# A nanobody against ferrous iron transport protein A

Our target is ferrous iron transport protein A from Actinomycetes. Its site combines strands carrying Trp58, Trp78 and Trp80 with loops bearing further aromatic residues, histidines and acidic side chains.

The target sequence: MRQDWPAGALAAGSRVVVVRDPGWDGPWRNEFLGTIDAMGAPEPVEHRHARAGELAYWVTFDEPQYDGDGDGPYRKAWIWDRYLRPSP

The starting nanobody: QVQLVESGGGLVQAGDSLRLSCAASGRTLNIYRMGWFRQALGKEREFVAVINWTTGKTYYTDSVKGRFTISRDNAKNTVYLQMNSLKPEDTAVYYCARADGPIGPYYSDSDIYNYWGQGTQVTVSS

This is the structural model for those sequences.
Amino acid sequence: MRQDWPAGALAAGSRVVVVRDPGWDGPWRNEFLGTIDAMGAPEPVEHRHARAGELAYWVTFDEPQYDGDGDGPYRKAWIWDRYLRPSP
Amino acid sequence: QVQLVESGGGLVQAGDSLRLSCAASGRTLNIYRMGWFRQALGKEREFVAVINWTTGKTYYTDSVKGRFTISRDNAKNTVYLQMNSLKPEDTAVYYCARADGPIGPYYSDSDIYNYWGQGTQVTVSS
Repeated sequence: MRQDWPAGALAAGSRVVVVRDPGWDGPWRNEFLGTIDAMGAPEPVEHRHARAGELAYWVTFDEPQYDGDGDGPYRKAWIWDRYLRPSP
Repeated sequence: QVQLVESGGGLVQAGDSLRLSCAASGRTLNIYRMGWFRQALGKEREFVAVINWTTGKTYYTDSVKGRFTISRDNAKNTVYLQMNSLKPEDTAVYYCARADGPIGPYYSDSDIYNYWGQGTQVTVSS
């Protein structure tokens, strides 16, 4: 299957910080570093809280992480653009 | 396009068992949680059970603990609800729910779920 990478999306291999949403207090226990993974192209989020055109990305984590309910460890996840910031 | 298709509902007697199934189609690599809510006539939809797709961790509402078991088949992208020792108060329409990626708080909050099935009726007679 071909992967169609959207124009303007963060590129595979980009370094990111996974952050907490100030309005929604989650979804992870911590903020942490990761890398945009090429395992799947980013795709639009279908959810009433998503911004118009908001993408979600596969992100591989530098360290194992736990979600707000304590489930884990996760080493990668599907993460909405709102939770991602570029890493210096 | 993501779709959820429930099956397995029906009319049974108190003490009987039923097994519900819900198959997910469309993109499936990003499933975070799948589970079940139910709505009895005249009542609000309530959480029943959920399984975390990555970890296999399960959560249940108190009234079904020990009687219901949620499980999954990753190859079929299907979640199951084994309902044992059914009671008349379990009578409801059962809805499959799917959340993609971790979002928001609490697994029992219906607002975190992206997709819902059309529901399957379970009726337990005394």

All structures and effects here come from computation, and none from experiment. Numbering runs sequentially along each chain, without an antibody scheme. Replacements are always in the binder, and each mutant is built on and compared with the reference, our best design so far.

## CDR3 and the loops it meets

We begin with tyrosine 107 to aspartate, asparagine 114 to leucine and tyrosine 115 to leucine, a combination predicted to reduce affinity sharply. The original residues hydrogen-bond to the target's Asp69 and Glu46, and the mutant has no reliable placement. Putting an acid beside Asp69 may contribute.

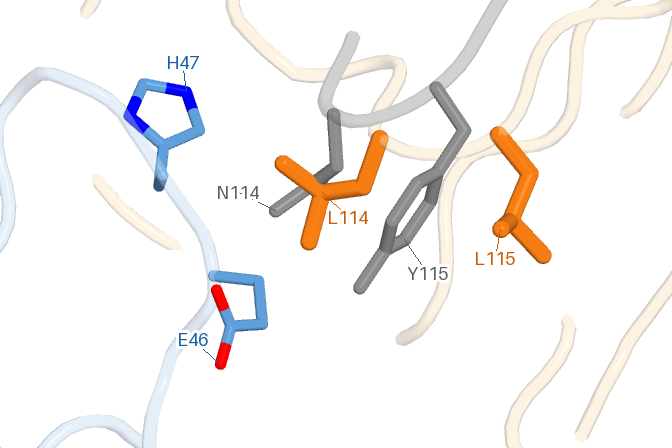
Asparagine 114 and tyrosine 115 to leucine near Glu46 and His47, with old side chains gray, new ones orange and target residues blue. Throughout, dashed lines are the polar contacts of just the one model drawn; only those that persist from model to model count as bonds in the text.

Introducing arginine 33 to phenylalanine and tyrosine 107 to asparagine is expected to lower binding. Asn107 still hydrogen-bonds to the target's Asp69, but in CDR1, Phe33 cannot replace arginine's salt bridges to the target's Asp67, Asp69 and Asp71. That lost charge pairing is a likely cost.

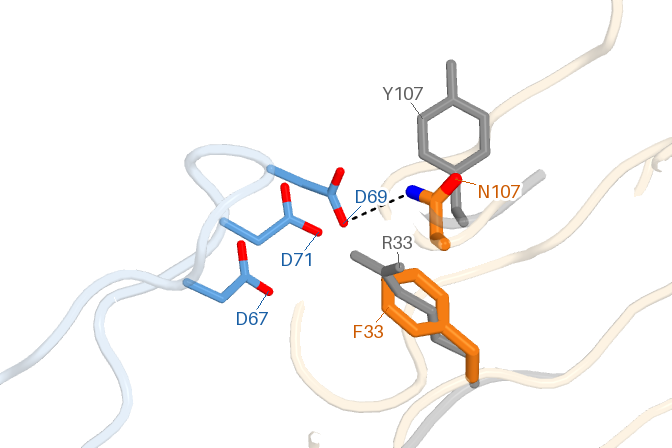
Arginine 33 to phenylalanine and tyrosine 107 to asparagine, with target Asp67, Asp69 and Asp71.

With aspartate 100 to serine and tyrosine 107 to tryptophan, predicted binding goes far down. Asp100 only grazes the target's Trp78 and Trp80, while Tyr107 rests on its Asp69. The larger ring may fit poorly, but without a dependable pose we cannot tell.

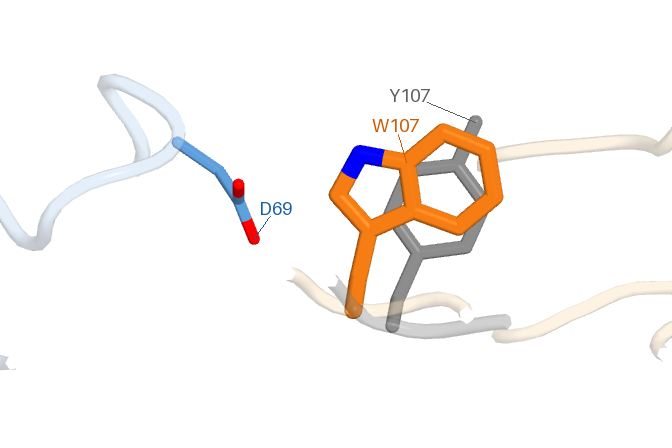
Tyrosine 107 to tryptophan, with target Asp69.

Threonine 54 to valine with tyrosine 113 to lysine, compared with the reference, is predicted to reduce affinity greatly. Thr54 in CDR2 lies against the target's Tyr74, and Tyr113 brushes its His47. These modest contacts do not explain why the modelled complex becomes uncertain.

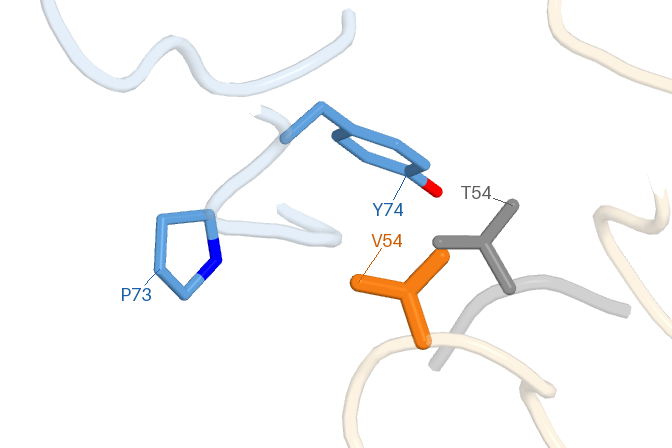
Threonine 54 to valine, with target Pro73 and Tyr74.

Now take isoleucine 103 to valine and isoleucine 112 to alanine: computed binding improves, and both enter the reference. The smaller Val103 still sits against the target's Trp24 and Trp80, while Ala112 gives up a faint touch on its His47. Some CDR2 packing and Tyr107's backbone hydrogen bond disappear too, so the contacts leave the gain unexplained.

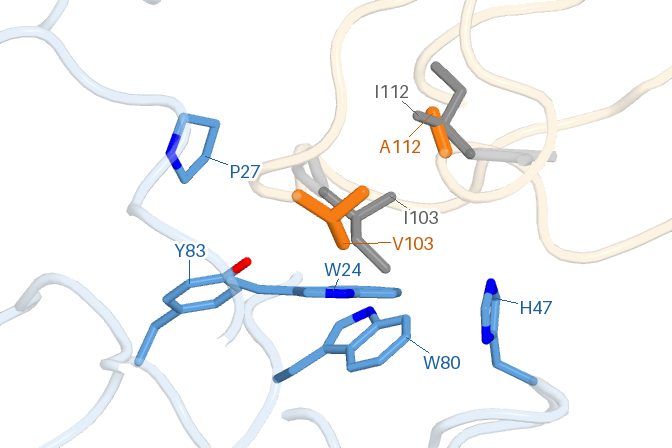
Isoleucine 103 to valine and isoleucine 112 to alanine, with target Trp24, His47 and Trp80.

## Around the target's Asp67 and Tyr74

The mutant with tyrosine 32 to arginine, tyrosine 59 to leucine and glycine 101 to asparagine is predicted to be strongly affinity-reducing. In the reference, CDR1's Tyr32 hydrogen-bonds to the target's Asp67 and leans on its Tyr74, CDR2's Tyr59 bonds to its Asp71, and Gly101 skims its Trp78. No convincing pose emerges after the replacements.

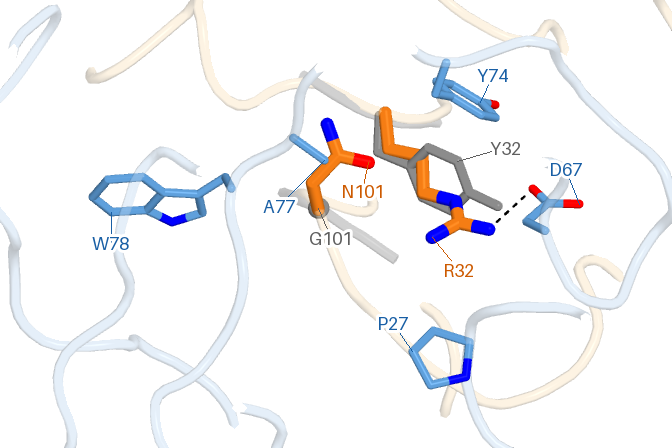
Tyrosine 32 to arginine and glycine 101 to asparagine, with target Asp67, Tyr74 and Trp78.

Tyrosine 32 to lysine, tyrosine 59 to glycine and proline 105 to lysine make a heavily affinity-reducing change in the prediction. Both tyrosine hydroxyls go, along with the proline ring that meets the target's Trp24, and the placement is again uncertain. Added positive charge apparently cannot compensate, even near an acidic loop.

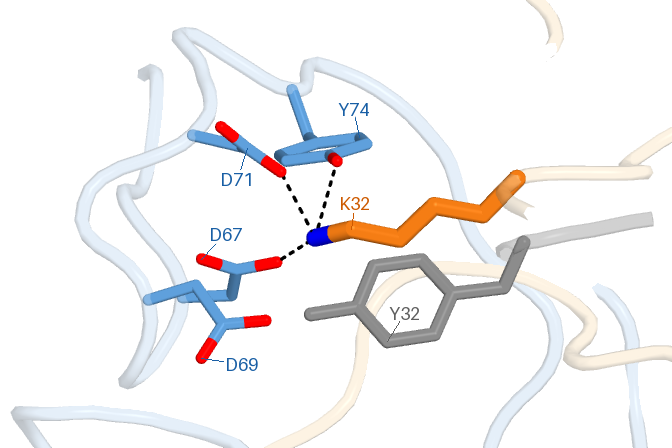
Tyrosine 32 to lysine, with target Asp67, Asp69, Asp71 and Tyr74.

Introducing proline 102 to isoleucine and asparagine 114 to tyrosine is expected to lower binding substantially. Ile102 keeps the target's Pro27 and Trp28 and also reaches Asp67 and Tyr74, but the binder's Tyr32 loses its packing on Tyr74, perhaps crowded out. Tyr114 trades a hydrogen bond to the target's Glu46 backbone for packing. More contact need not mean a better fit.

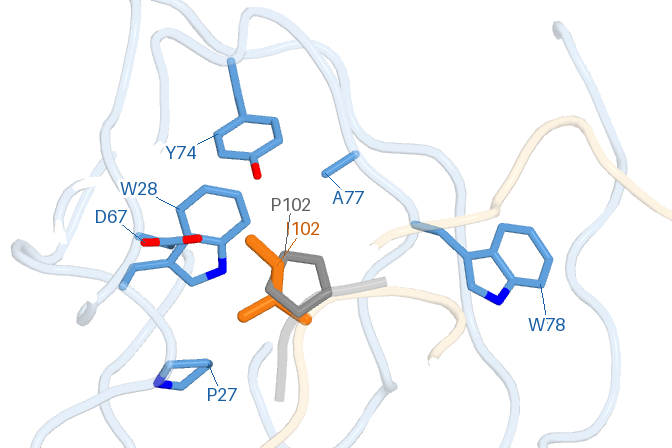
Proline 102 to isoleucine, with target Pro27, Trp28, Asp67 and Tyr74.

## The rim and the tryptophan surface

For arginine 27 to serine and tyrosine 59 to glutamate, predicted binding goes down. CDR1 loses a salt bridge to the target's Glu43, and CDR2 a hydrogen bond to its Asp71. Neither new residue holds a contact, and glutamate may be repelled by the acidic loop.

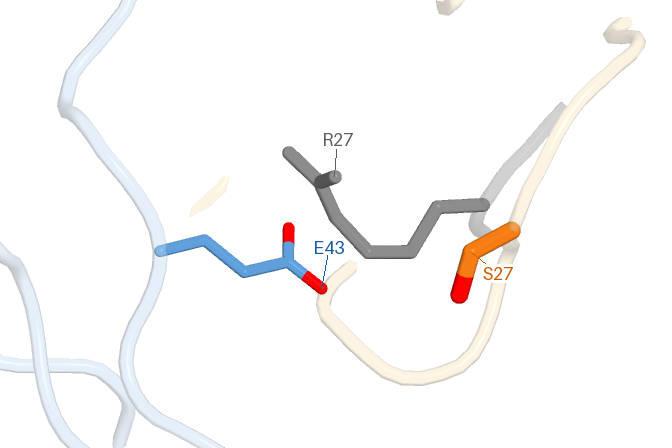
Arginine 27 to serine, with target Glu43.

Valine 103 to tyrosine with glycine 104 to aspartate is predicted to reduce affinity far below the reference. Tyr103 keeps the target's Trp80 but leaves Trp24 for His47, His49, Arg82 and Tyr83. Asp104 loses glycine's backbone hydrogen bond to that Tyr83. The extra bulk plausibly unseats this stretch of CDR3.

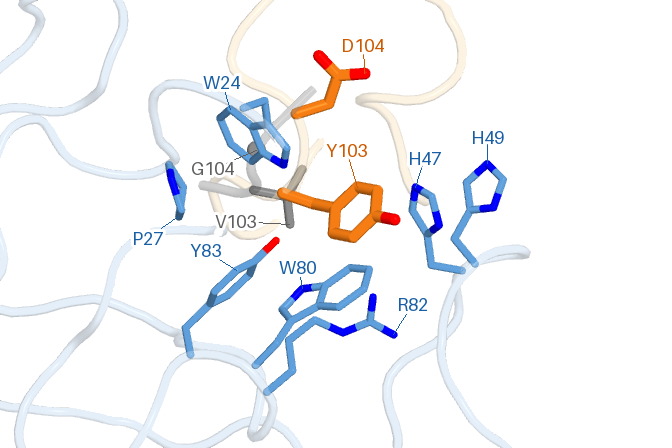
Valine 103 to tyrosine and glycine 104 to aspartate, with target Trp24, His47, His49, Trp80, Arg82 and Tyr83.

Next come leucine 29 to methionine, proline 102 to alanine and tyrosine 113 to isoleucine: computed binding deteriorates. Met29 settles against the target's Trp58, and Ile113 remains marginal at its His47. Ala102 keeps the target's Pro27 but loses Trp28, suggesting that proline fills this space better.

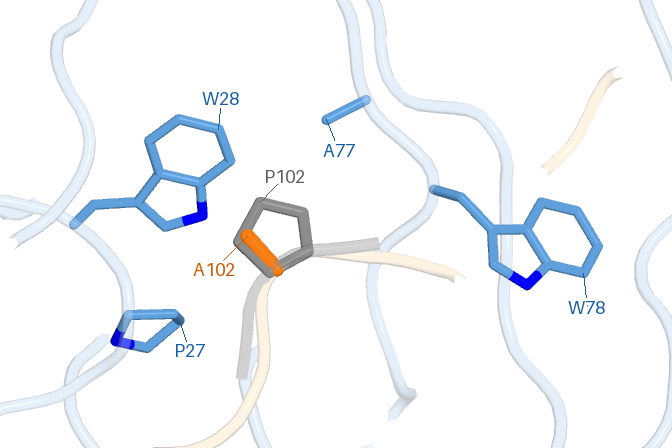
Proline 102 to alanine, with target Pro27 and Trp28.

## The acidic loop and CDR3

We classify tyrosine 32 to arginine with arginine 33 to leucine as strongly affinity-reducing in the model. Shifting the charge along by one position removes both the tyrosine's ring and hydroxyl and the original salt bridges to the target's aspartates. No trustworthy pose remains.

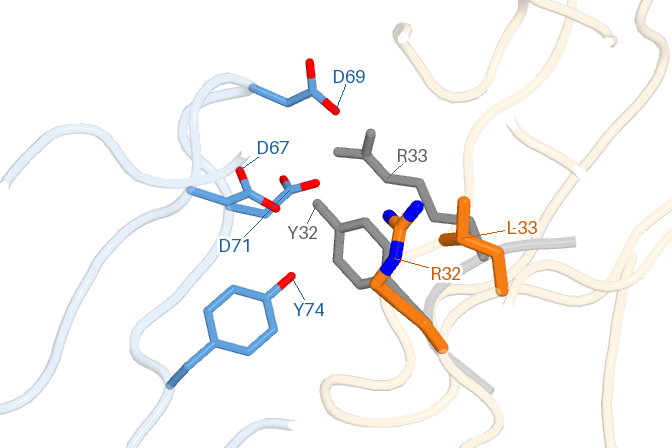
Tyrosine 32 to arginine and arginine 33 to leucine, with target Asp67, Asp69, Asp71 and Tyr74.

Glycine 101 to asparagine with tyrosine 115 to serine is a predicted affinity-reducing change. Asn101 gains a hydrogen bond to the target's Trp80, while Ser115 lets go of its Glu46. The binder's Lys57 also loses a salt bridge to the target's Asp71, so the cause is hard to locate.

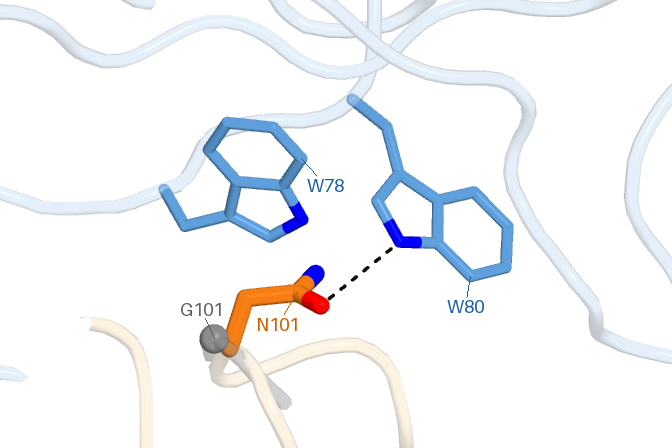
Glycine 101 to asparagine, with target Trp78 and Trp80.

Introducing glycine 104 to aspartate and tyrosine 107 to phenylalanine is expected to lower binding. Phe107 preserves the packing on the target's Asp69. Asp104, however, forfeits the backbone bond to the target's Tyr83 and approaches its Asp25, where like charges probably repel.

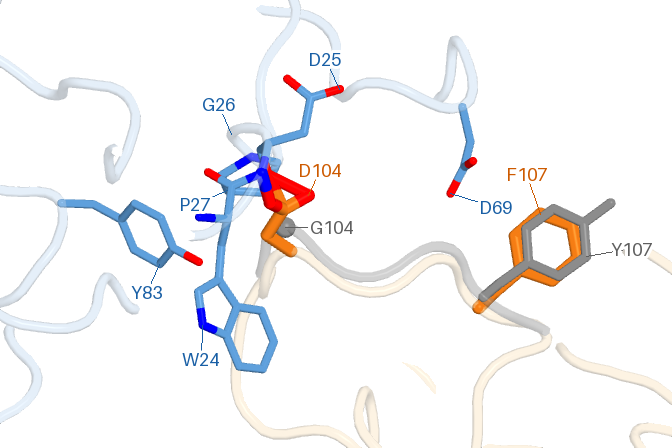
Glycine 104 to aspartate and tyrosine 107 to phenylalanine, with target Asp25, Asp69 and Tyr83.

With arginine 33 to lysine and glycine 104 to serine, predicted binding goes down. Lys33 pairs with the target's Asp69 and Asp71 but misses Asp67, which arginine's broader charged group reaches. Ser104 touches the target's Trp24 yet loses the bond to Tyr83, suggesting that even a small side chain disturbs this backbone.

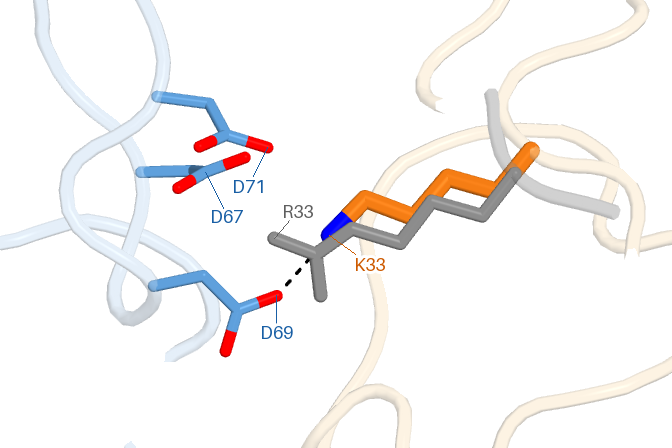
Arginine 33 to lysine, with target Asp67, Asp69 and Asp71.

Tyrosine 32 to arginine with tyrosine 106 to valine is predicted to reduce affinity greatly against the reference. Tyr106 only brushes the target's Asp69, so suspicion falls on position 32. Every mutant replacing that tyrosine, this one included, lacks a reliable pose, though each carries other replacements.

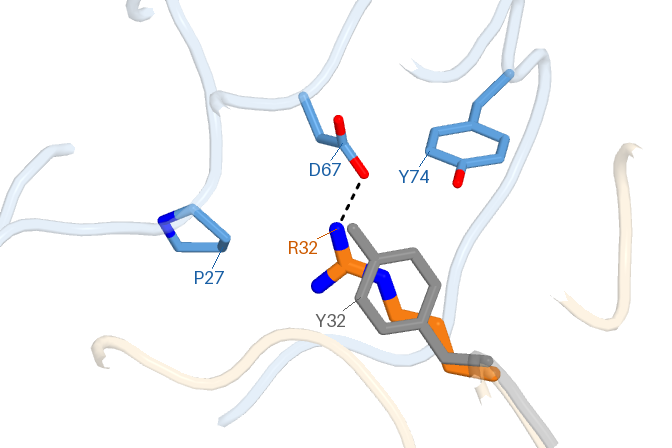
Tyrosine 32 to arginine, with target Pro27, Asp67 and Tyr74.

## The charged edges of the site

Consider tyrosine 106 to phenylalanine and aspartate 111 to glycine: computed binding deteriorates severely. Phe106 stays peripheral at the target's Asp69. Gly111 retains the backbone bond to the target's His47 but loses the salt bridge to Arg48 and the hydrogen bond to His49, making the missing carboxylate the likelier cause.

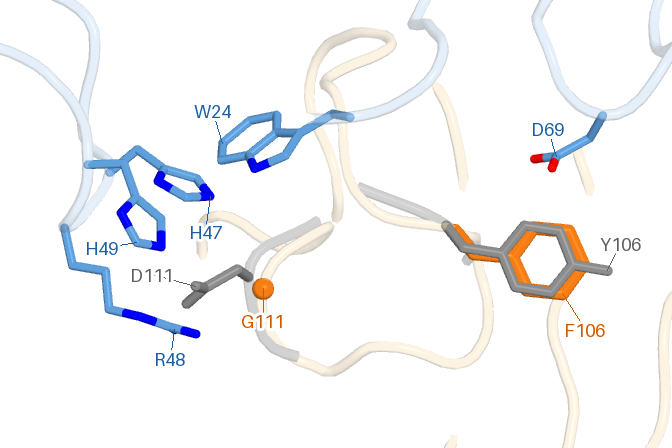
Aspartate 111 to glycine and tyrosine 106 to phenylalanine, with target His47, Arg48, His49 and Asp69.

The mutant with asparagine 30 to lysine and tyrosine 106 to arginine is predicted to be affinity-enhancing, and becomes the reference. Lys30 in CDR1 preserves packing on the target's Trp58 and Trp78 while adding a salt bridge to Glu43. Arg106 turns a glancing contact with the target's Asp69 into a salt bridge. Both plausibly help by supplying complementary charge without sacrificing an anchor.

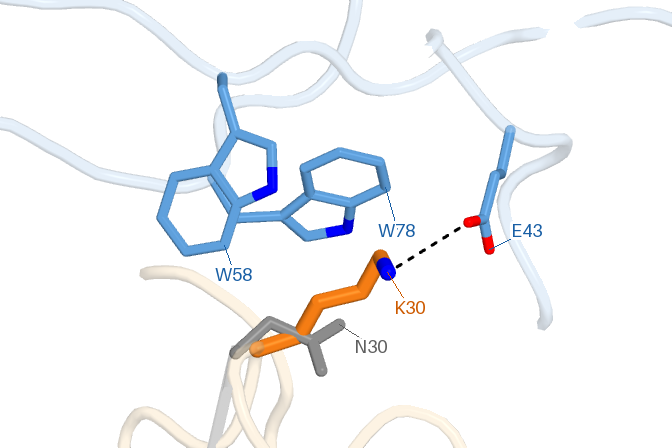
Asparagine 30 to lysine, with target Glu43, Trp58 and Trp78.

Aspartate 109 to serine, serine 110 to proline and tyrosine 115 to aspartate make a predicted affinity-enhancing change, and are carried forward. None holds a steady target contact, and Tyr115's bond to the target's Glu46 is gone. Elsewhere, the binder's Arg27 loses its salt bridges, while Thr28 gains a hydrogen bond to the target's Glu43 and Asp100 to its Trp78. The benefit may be indirect, perhaps through the shape of CDR3.

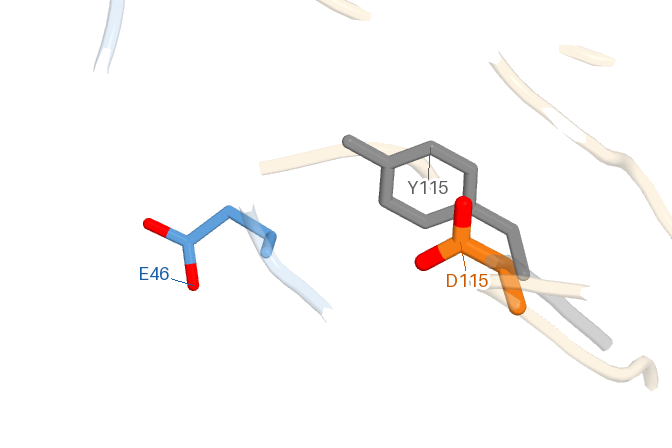
Tyrosine 115 to aspartate, with target Glu46.

## The whole interface

That mutant is the best overall, with a confidently modelled interface and predicted binding far better than the start. It carries Lys30, Val103, Arg106, Ser109, Pro110, Ala112 and Asp115.

The final sequence: QVQLVESGGGLVQAGDSLRLSCAASGRTLKIYRMGWFRQALGKEREFVAVINWTTGKTYYTDSVKGRFTISRDNAKNTVYLQMNSLKPEDTAVYYCARADGPVGPRYSSPDAYNDWGQGTQVTVSS

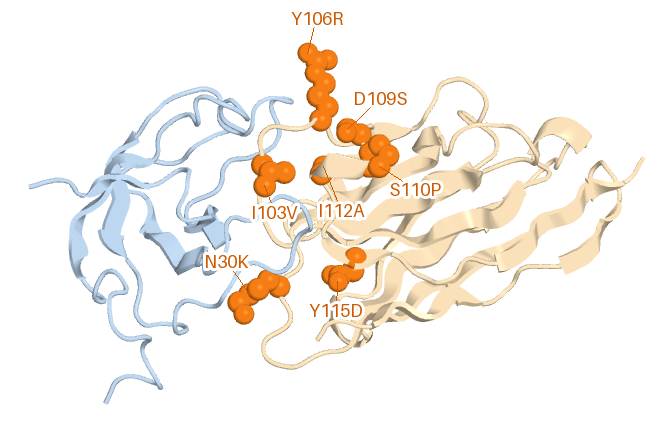
The final complex, with the target pale blue, the binder pale orange and side chains that differ from the start as orange spheres.

So what does this target want? At its acidic loop, the predictions favor the binder's Arg33 for charge pairing and Tyr32 for bonding to the target's Asp67 while packing on Tyr74. Polar CDR2 residues meet the target's Asp71, and the binder's Tyr107 covers Asp69. Lysine suits binder position 30, beside the target's Glu43 and tryptophans. Arginine at 106 accompanies a gain, although its salt bridge does not persist in the final model.

Against the target's aromatic surface, the predictions favor a compact CDR3 stretch of Pro102, Val103, Gly104 and Pro105, with Asp100 bonding to the target's Trp78 and Trp80. They also favor an acid at binder position 111, facing the target's Arg48, and asparagine at 114, facing its Glu46 backbone.

They disfavor bulkier residues at binder positions 102 and 103, a side chain at 104, swapping Tyr32 for a positive residue, and stripping the charge from 33 or 111. Because the replacements always come in groups, these preferences remain inferences.